Scientist: The target is bacteriohemerythrin from Comamonadaceae: MALFIWTNTLATGNAFIDADHHELVTRVNTVLECIAQRADNLALSQALDKLGSFTREHFAQEEAIMNKVGYARAQEHGAQHHALLEQMDQVIAQLRAGEAIDQMALYNSLTRWVVDHIQQYDREFAQTEVAQAQMA

The starting design is a 68-residue minibinder: MSREEWIEYAFQIVLEEYRRRGYPDPEAEAREMVREFVENGLVDNASDIGGDEGLEEQILKLIYIFAR

A model of the two together, with the target as the first chain:
Amino acid sequence: MALFIWTNTLATGNAFIDADHHELVTRVNTVLECIAQRADNLALSQALDKLGSFTREHFAQEEAIMNKVGYARAQEHGAQHHALLEQMDQVIAQLRAGEAIDQMALYNSLTRWVVDHIQQYDREFAQTEVAQAQMA
Amino acid sequence: MSREEWIEYAFQIVLEEYRRRGYPDPEAEAREMVREFVENGLVDNASDIGGDEGLEEQILKLIYIFAR
Repeated sequence: MALFIWTNTLATGNAFIDADHHELVTRVNTVLECIAQRADNLALSQALDKLGSFTREHFAQEEAIMNKVGYARAQEHGAQHHALLEQMDQVIAQLRAGEAIDQMALYNSLTRWVVDHIQQYDREFAQTEVAQAQMA
Repeated sequence: MSREEWIEYAFQIVLEEYRRRGYPDPEAEAREMVREFVENGLVDNASDIGGDEGLEEQILKLIYIFAR
């Protein structure tokens, strides 16, 4: 079941960015399904690891292009990427240590971050002539 | 929709589902679940995800994810 549904309101208009965002939403849904199934800390941490690994690679590709083309908001955009990755690493460490986590807060953070980041940051970058040329 | 309107609407959806599931005290359980939704900021998130999903469907998904 797709608990976080991709809709066209999340589309940036760049096919390469949108494909990665589809995969990002898929990986988020794997985490949400683990929560729904009452998965133990190991299984939840493994799902978060897979999401984190994909997210880190996706962010690195975006940042490399932003830096190559001199995108004016590259520093601000990269700070948002870094903050999310730190949050994910911290939750993974808590799960591996056997600590309880607030799963509703995790749900809210993941789903809200995806929507806000795409709408506020990735859509702006994806619409630039330079990003479309580099990623077409 | 005000926060209070959201709470009452969500309570009705959760209560109806908990009654279908046969919970022994569905009113108390539904009130606690909605309180947790509010405390974790899910009121603010309810209309932002994906655009066109209705609020009832979003609440049913929260029940699927978090109901005991």

Where do they meet?

Colleague: All structures and outcomes here are computed predictions, not measurements. The binder's fourth helix lays Tyr64, Ile65 and Phe66 across a largely nonpolar patch including target Leu3, Ile35, Ala36, Met104 and Tyr107, while its backbone hydrogen-bonds to target Arg38. Its second helix also covers target Met104, and its third makes polar contacts with target Asn108, Thr111 and Arg112.

Scientist: Does mutating the binder's glycine 41 to leucine, alanine 67 to leucine and arginine 68 to histidine enhance affinity?

Colleague: No, predicted affinity is greatly diminished. All three sit in loops. Gly41 grazes target Asn108, Arg68 grazes target Arg38, and the Ala67 backbone bonds to that same arginine. The mutant has no reliable placement, and these light contacts don't explain why.

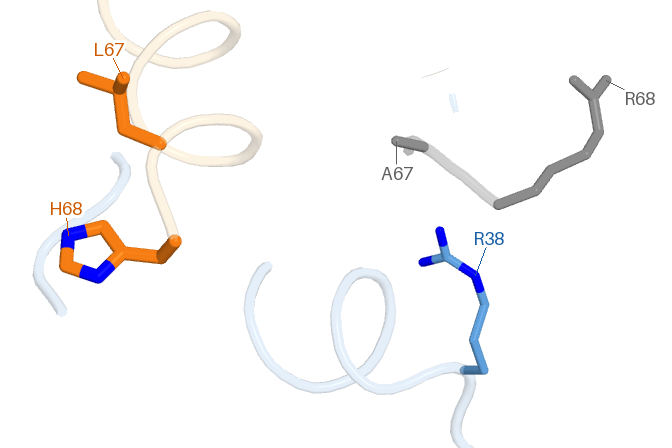
Arginine 68 to histidine and alanine 67 to leucine are overlaid on the earlier pose near target Arg38, with old side chains gray, new ones orange and target residues blue. Here and below, any dashes link polar atoms that lie close in one sampled model; a bond that most other predictions lack is treated as absent in the text.

Scientist: Do phenylalanine 37 to leucine, isoleucine 49 to lysine and leucine 62 to arginine weaken or strengthen the grip?

Colleague: They sharply weaken the predicted grip. Originally, Phe37 rests on target Met104, Ile49 on target Phe4 and Thr111, and Leu62 on target Tyr107. No convincing complex emerges, perhaps because charged groups are costly to bury where hydrocarbon sits.

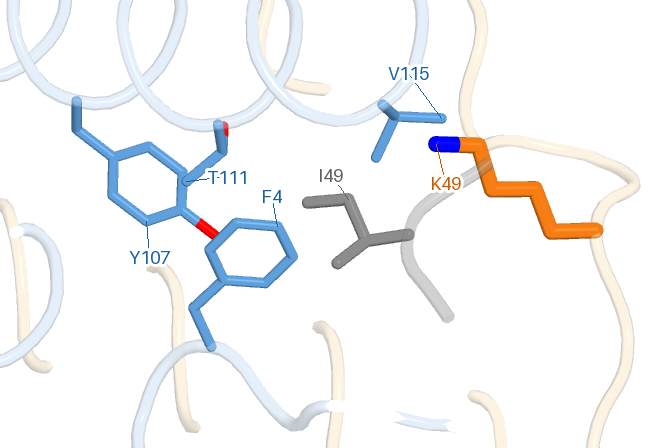
Isoleucine 49 to lysine is overlaid on the earlier pose near target Phe4, Tyr107, Thr111 and Val115.

Scientist: How do asparagine 45 to aspartate, glutamate 53 to alanine and leucine 62 to valine affect recognition?

Colleague: Predicted recognition suffers badly. In the current lead, Asn45 hydrogen-bonds to target Asn108 and Thr111, Glu53 touches target Ile5, and Leu62 meets target Tyr107. Aspartate lacks the amide's hydrogen-bond donor and the other replacements are shorter, so any could explain the mutant's uncertain placement.

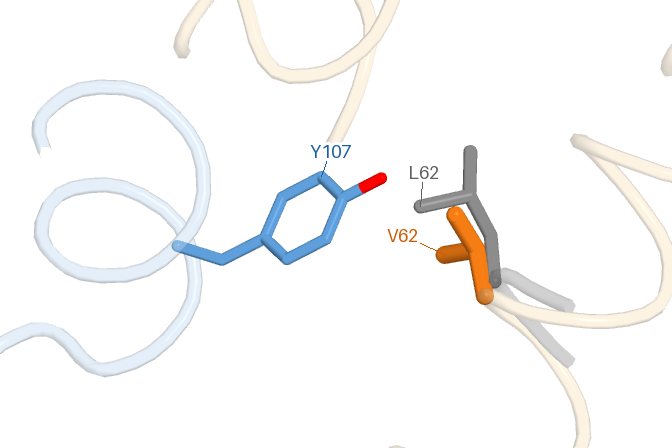
Leucine 62 to valine is overlaid on the earlier pose beside target Tyr107.

Scientist: Should I be worried or hopeful about glycine 50 to lysine with leucine 62 to arginine?

Colleague: Worried, as binding is predicted to worsen greatly. Gly50, in the third helix, only brushes target Ile5, while Leu62 lies against target Tyr107. The mutant finds no dependable position. Crowding at position 50 or lost nonpolar packing at 62 could be responsible.

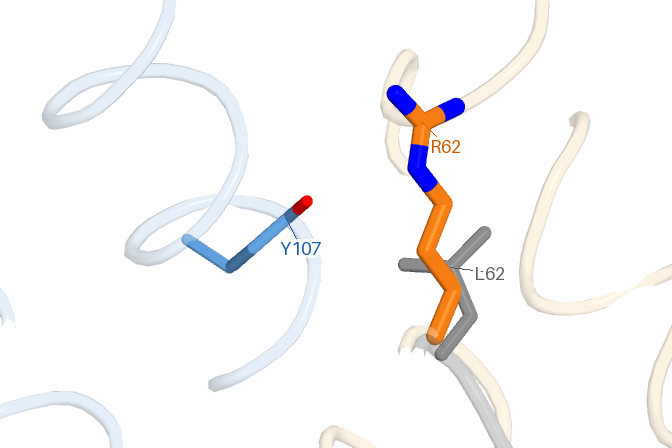
Leucine 62 to arginine is overlaid on the earlier pose beside target Tyr107.

Scientist: Does the mutant with lysine 61 to phenylalanine and tyrosine 64 to lysine show enhanced affinity?

Colleague: No, expected affinity is much diminished. Lys61 bonds to the backbone of target Ala2 and leans on target Leu3. Tyr64 spans target Met1, Leu3, Glu33 and Ala36, hydrogen-bonding to the glutamate. The new contacts are uncertain, but a flexible lysine probably cannot replace that broad ring.

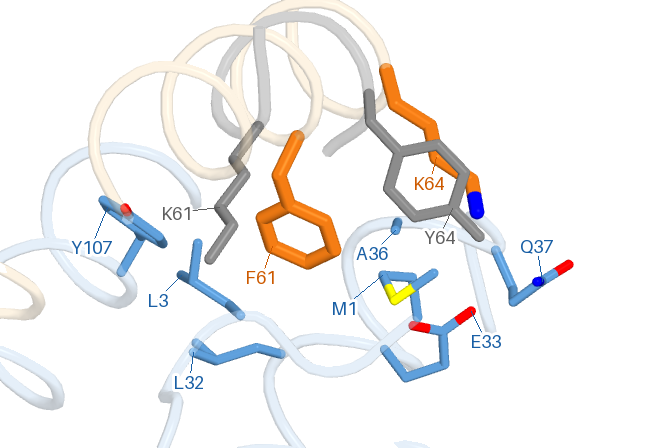
Lysine 61 to phenylalanine and tyrosine 64 to lysine appear with target Met1, Leu3, Glu33 and Ala36.

Scientist: Is the grip stronger or weaker with glycine 50 to tyrosine and isoleucine 65 to glutamine?

Colleague: Far weaker, by prediction. Ile65 nestles among target Leu3, Ile35, Ala36 and Tyr107, where a polar amide would likely shed water for little return. Tyrosine also adds bulk near target Ile5. With no trustworthy pose, both remain possible causes.

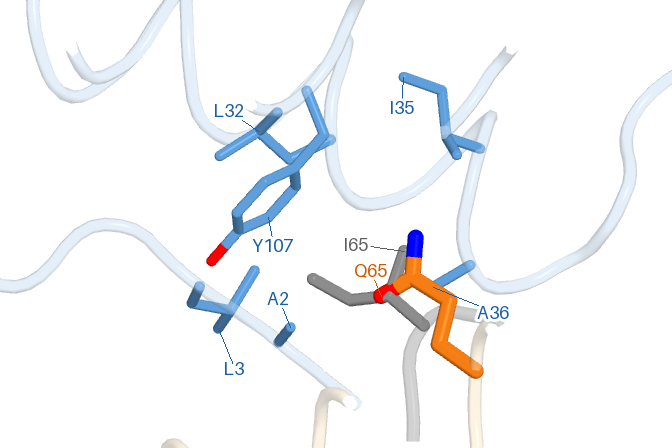
Isoleucine 65 to glutamine appears with target Leu3, Ile35, Ala36 and Tyr107.

Scientist: What happens to recognition with phenylalanine 37 to leucine, tyrosine 64 to glutamate and alanine 67 to isoleucine?

Colleague: Modelled recognition suffers severely. The rings covering target Met104 and Leu3 are gone, bulk is added near target Arg38, and no clear binding mode remains. Glutamate at 64 might also repel target Glu33, the tyrosine's hydrogen-bond partner.

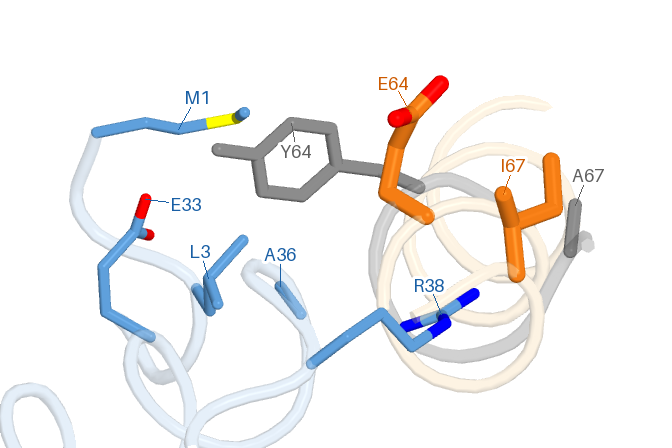
Tyrosine 64 to glutamate and alanine 67 to isoleucine are overlaid on the earlier pose near target Leu3, Glu33 and Arg38.

Scientist: Should glutamate 36 to tryptophan, leucine 62 to histidine and alanine 67 to aspartate concern or encourage me?

Colleague: They should concern you, since predicted binding is far worse. The original residues contact target Met104, Tyr107 and Arg38 respectively, and the mutant cannot be placed with confidence. Aspartate near arginine sounds attractive, but Ala67 bonds through its backbone, which needs no charged side chain.

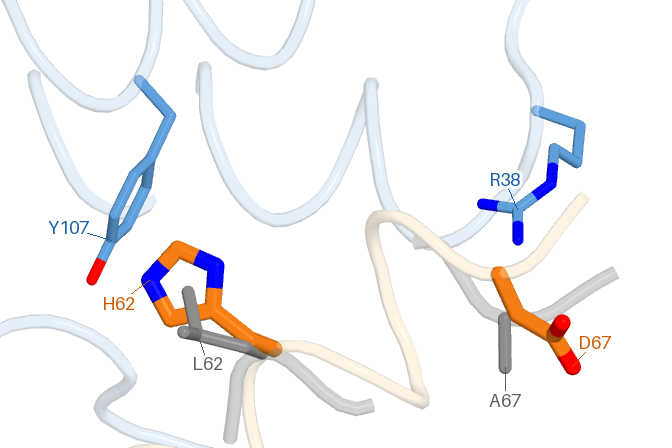
Alanine 67 to aspartate and leucine 62 to histidine are overlaid on the earlier pose near target Arg38 and Tyr107.

Scientist: Do aspartate 44 to leucine, isoleucine 49 to valine and phenylalanine 66 to valine enhance affinity?

Colleague: No, computed affinity falls steeply. The Asp44 backbone bonds to target Arg112, Ile49 meets target Phe4 and Thr111, and Phe66 bridges target Ile35, Gln103, Met104 and Tyr107. The new arrangement is unresolved, though valine is plausibly too short to span both target helices as Phe66 does.

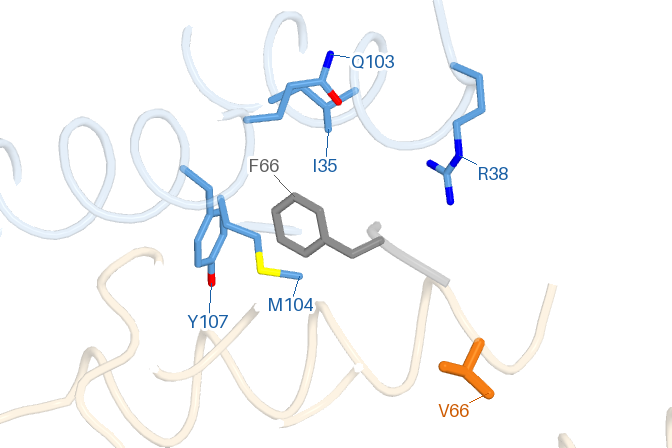
Phenylalanine 66 to valine is overlaid on the earlier pose among target Ile35, Arg38, Gln103, Met104 and Tyr107.

Scientist: Do tryptophan 6 to arginine, arginine 19 to lysine and isoleucine 49 to glutamine weaken or strengthen the grip?

Colleague: They greatly strengthen the predicted grip, and all three carry forward in the current lead. Gln49 keeps the contact with target Phe4 but drops target Thr111, and Lys61 loses its bond to target Ala2. Positions 6 and 19, in the first helix, have no steady target contact before or after. The contacts don't explain the gain, and no single mutation can take the credit.

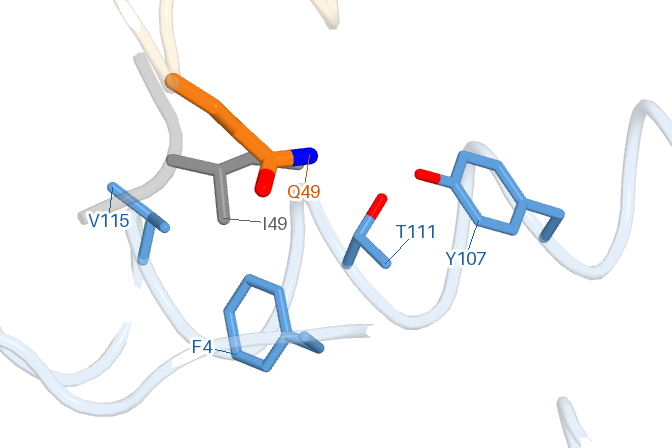
Isoleucine 49 to glutamine appears with target Phe4, Tyr107, Thr111 and Val115.

Scientist: How does recognition respond to asparagine 45 to glutamine with aspartate 48 to tyrosine?

Colleague: Predicted recognition suffers, so the current lead stays. Asn45 bonds to target Asn108 and Thr111, and Asp48 forms a salt bridge with target Arg112. Neither replacement holds a steady contact. Gln49 gains a hydrogen bond to the backbone of target Ile5, and Gln58 one to target Tyr107, but these apparently cannot repay the loss.

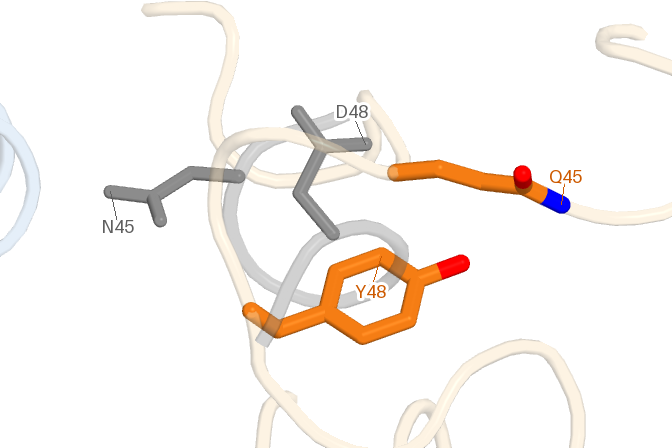
Asparagine 45 to glutamine and aspartate 48 to tyrosine appear with the old binder overlaid on the new pose.

Scientist: Should I be hopeful or worried about asparagine 40 to leucine with leucine 42 to phenylalanine?

Colleague: Worried, because expected binding drops sharply. Asn40 touches target Met104, and Leu42 fits against target Met104, Tyr107 and Asn108. Despite the added nonpolar surface, the mutant has no settled pose, suggesting that shape matters here.

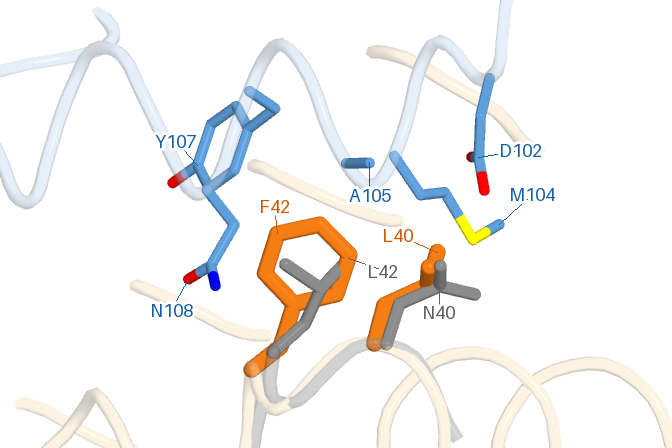
Asparagine 40 to leucine and leucine 42 to phenylalanine are overlaid on the earlier pose near target Met104, Tyr107 and Asn108.

Scientist: Is affinity enhanced by asparagine 45 to glutamine, tyrosine 64 to tryptophan and isoleucine 65 to tyrosine?

Colleague: No, it is predicted to be far lower. In the current lead, Tyr64 hydrogen-bonds to target Glu33 and Gln37, and tryptophan lacks its hydroxyl. Tyrosine may overfill the space at 65 beside target Leu3 and Ile35, while glutamine may disturb the bonds at 45. The mutant's own contacts are uncertain.

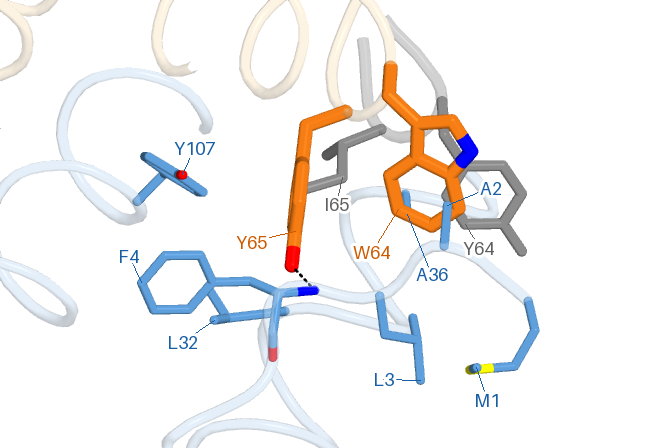
Isoleucine 65 to tyrosine and tyrosine 64 to tryptophan appear with target Met1, Leu3, Ala36 and Tyr107.

Scientist: Do asparagine 45 to serine, phenylalanine 66 to valine and arginine 68 to asparagine tighten or loosen the grip?

Colleague: They greatly loosen the modelled grip, leaving no credible pose. Serine may fall short of target Asn108 and Thr111, and valine removes the ring between target Ile35 and Met104. Arg68 only skims target Arg38, though its replacement could still contribute.

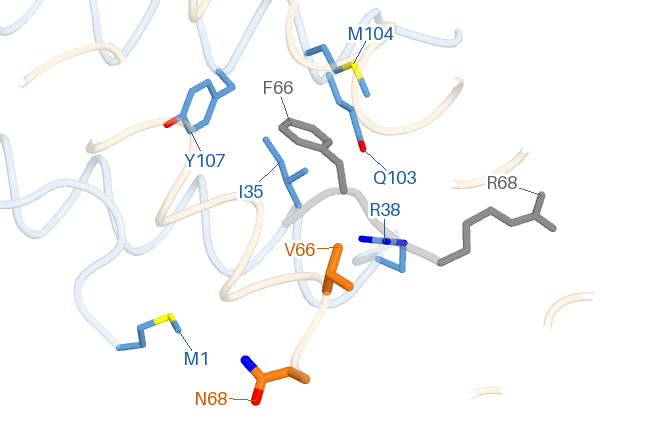
Phenylalanine 66 to valine and arginine 68 to asparagine are overlaid on the earlier pose near target Ile35, Arg38, Met104 and Tyr107.

Scientist: What do leucine 42 to valine, tyrosine 64 to glutamate and isoleucine 65 to leucine do to recognition?

Colleague: It suffers heavily in the prediction, and the binder's position becomes doubtful. Valine has less reach toward target Tyr107, and leucine reshapes the side chain facing target Ile35. Glutamate again replaces the ring beside target Glu33, so the milder mutations cannot be judged separately.

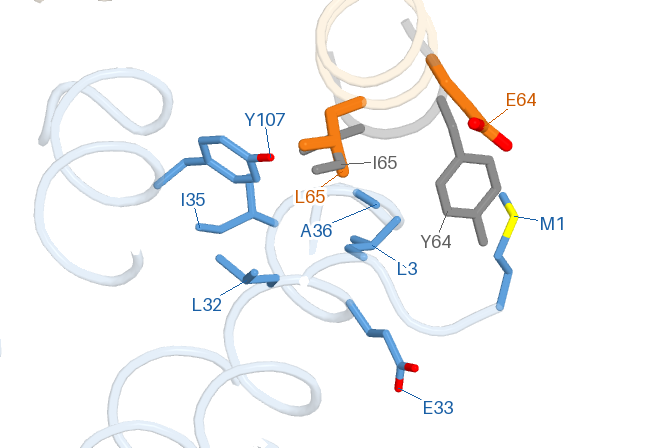
Isoleucine 65 to leucine and tyrosine 64 to glutamate appear with target Leu3, Glu33, Ile35 and Tyr107.

Scientist: Are leucine 42 to lysine and lysine 61 to alanine cause for worry or hope?

Colleague: Worry, as computed binding is much worse. Lys42 still meets target Tyr107 and gains a hydrogen bond to target Asn108, but leaves target Met104. Ala61 touches target Leu3 without the bond that Lys61 makes to its backbone in the current lead. Elsewhere, Glu36 loses target Met104, and Asn45 loses its hydrogen bonds. New contacts from Asn40, Asp48 and Glu57 to target Asn108, Val115 and Ile5 respectively seem poor compensation.

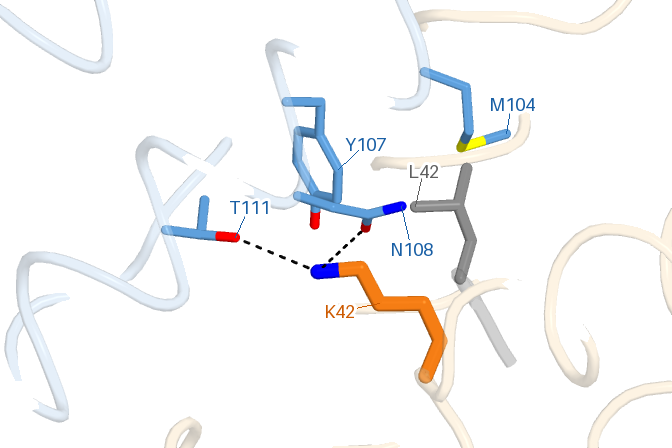
Leucine 42 to lysine appears with target Met104, Tyr107, Asn108 and Thr111.

Scientist: Does the mutant with phenylalanine 37 to leucine, asparagine 40 to glutamine and asparagine 45 to glutamate show enhanced affinity?

Colleague: No, predicted affinity is greatly diminished. Phe37 and Asn40 both cover target Met104, and Asn45 bonds to target Asn108 and Thr111. No reliable complex results, possibly because the packing and the polar contacts are disturbed together.

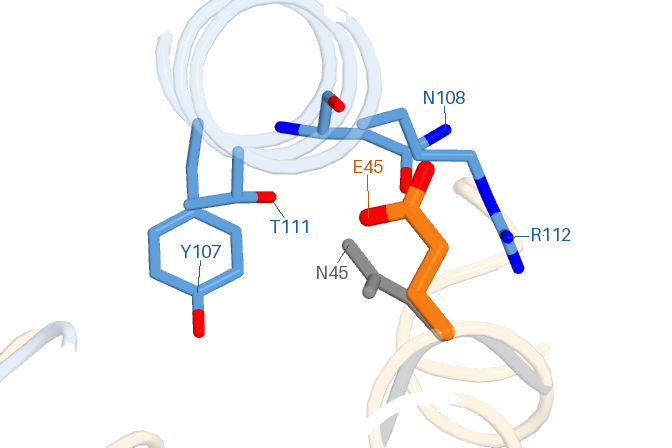
Asparagine 45 to glutamate is overlaid on the earlier pose near target Tyr107, Asn108, Thr111 and Arg112.

Scientist: Do glutamate 36 to aspartate and serine 47 to valine weaken or strengthen the grip?

Colleague: They strengthen the predicted grip, and both are kept. Asp36 preserves the charge and the contact with target Met104 using a shorter side chain. Position 47, in the third helix, makes no lasting target contact either way. Gln49 gains a hydrogen bond to target Tyr107, and Lys61 regains its bond to the backbone of target Ala2. A subtle reseating may explain this, and either mutation could cause it.

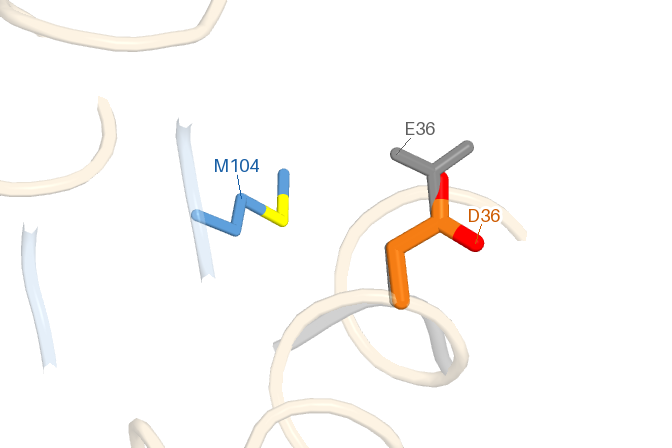
Glutamate 36 to aspartate appears beside target Met104.

Scientist: Which design is best overall?

Colleague: The one carrying Arg6, Lys19, Asp36, Val47 and Gln49, which has a confidently modelled interface and is predicted to bind far better than the start: MSREERIEYAFQIVLEEYKRRGYPDPEAEAREMVRDFVENGLVDNAVDQGGDEGLEEQILKLIYIFAR

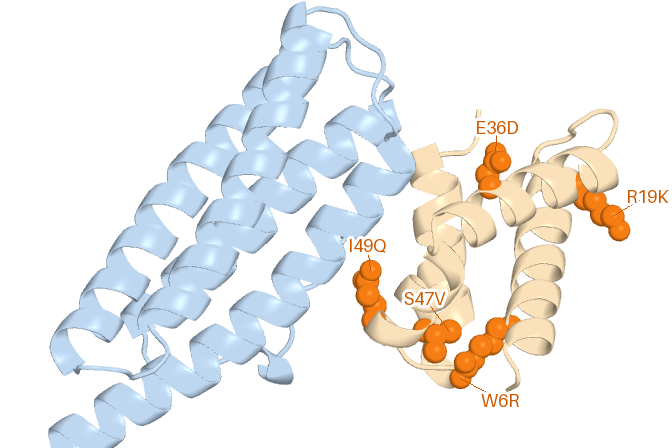
The whole final complex shows the target in pale blue and the binder in pale orange, with side chains that differ from the start as orange spheres.

Scientist: So what does this target want from a binder?

Colleague: The predictions favor a closely fitted nonpolar face on the fourth helix: leucine at 62 against target Tyr107, isoleucine at 65 among target Leu3, Ile35 and Ala36, and phenylalanine at 66 bridging two target helices. Tyrosine at 64 supplies both a ring and a hydroxyl for target Glu33 and Gln37, while the backbone of residues 65 to 67 engages target Arg38. Phe37 and Leu42, helped by Asp36 and Asn40, cover target Met104.

Around that core, they favor a short amide at 45 for target Asn108 and Thr111, an acid at 48 for target Arg112, and lysine at 61 for the target's N-terminal backbone. Glutamine fits at 49, beside target Phe4 and Tyr107.

They disfavor combinations that put charge at 42, 62 or 64, resize the core side chains, or replace Asn45. Because the mutations come in groups, each preference is an inference. The predicted gains come from changing the rim and positions off the interface while leaving the core intact.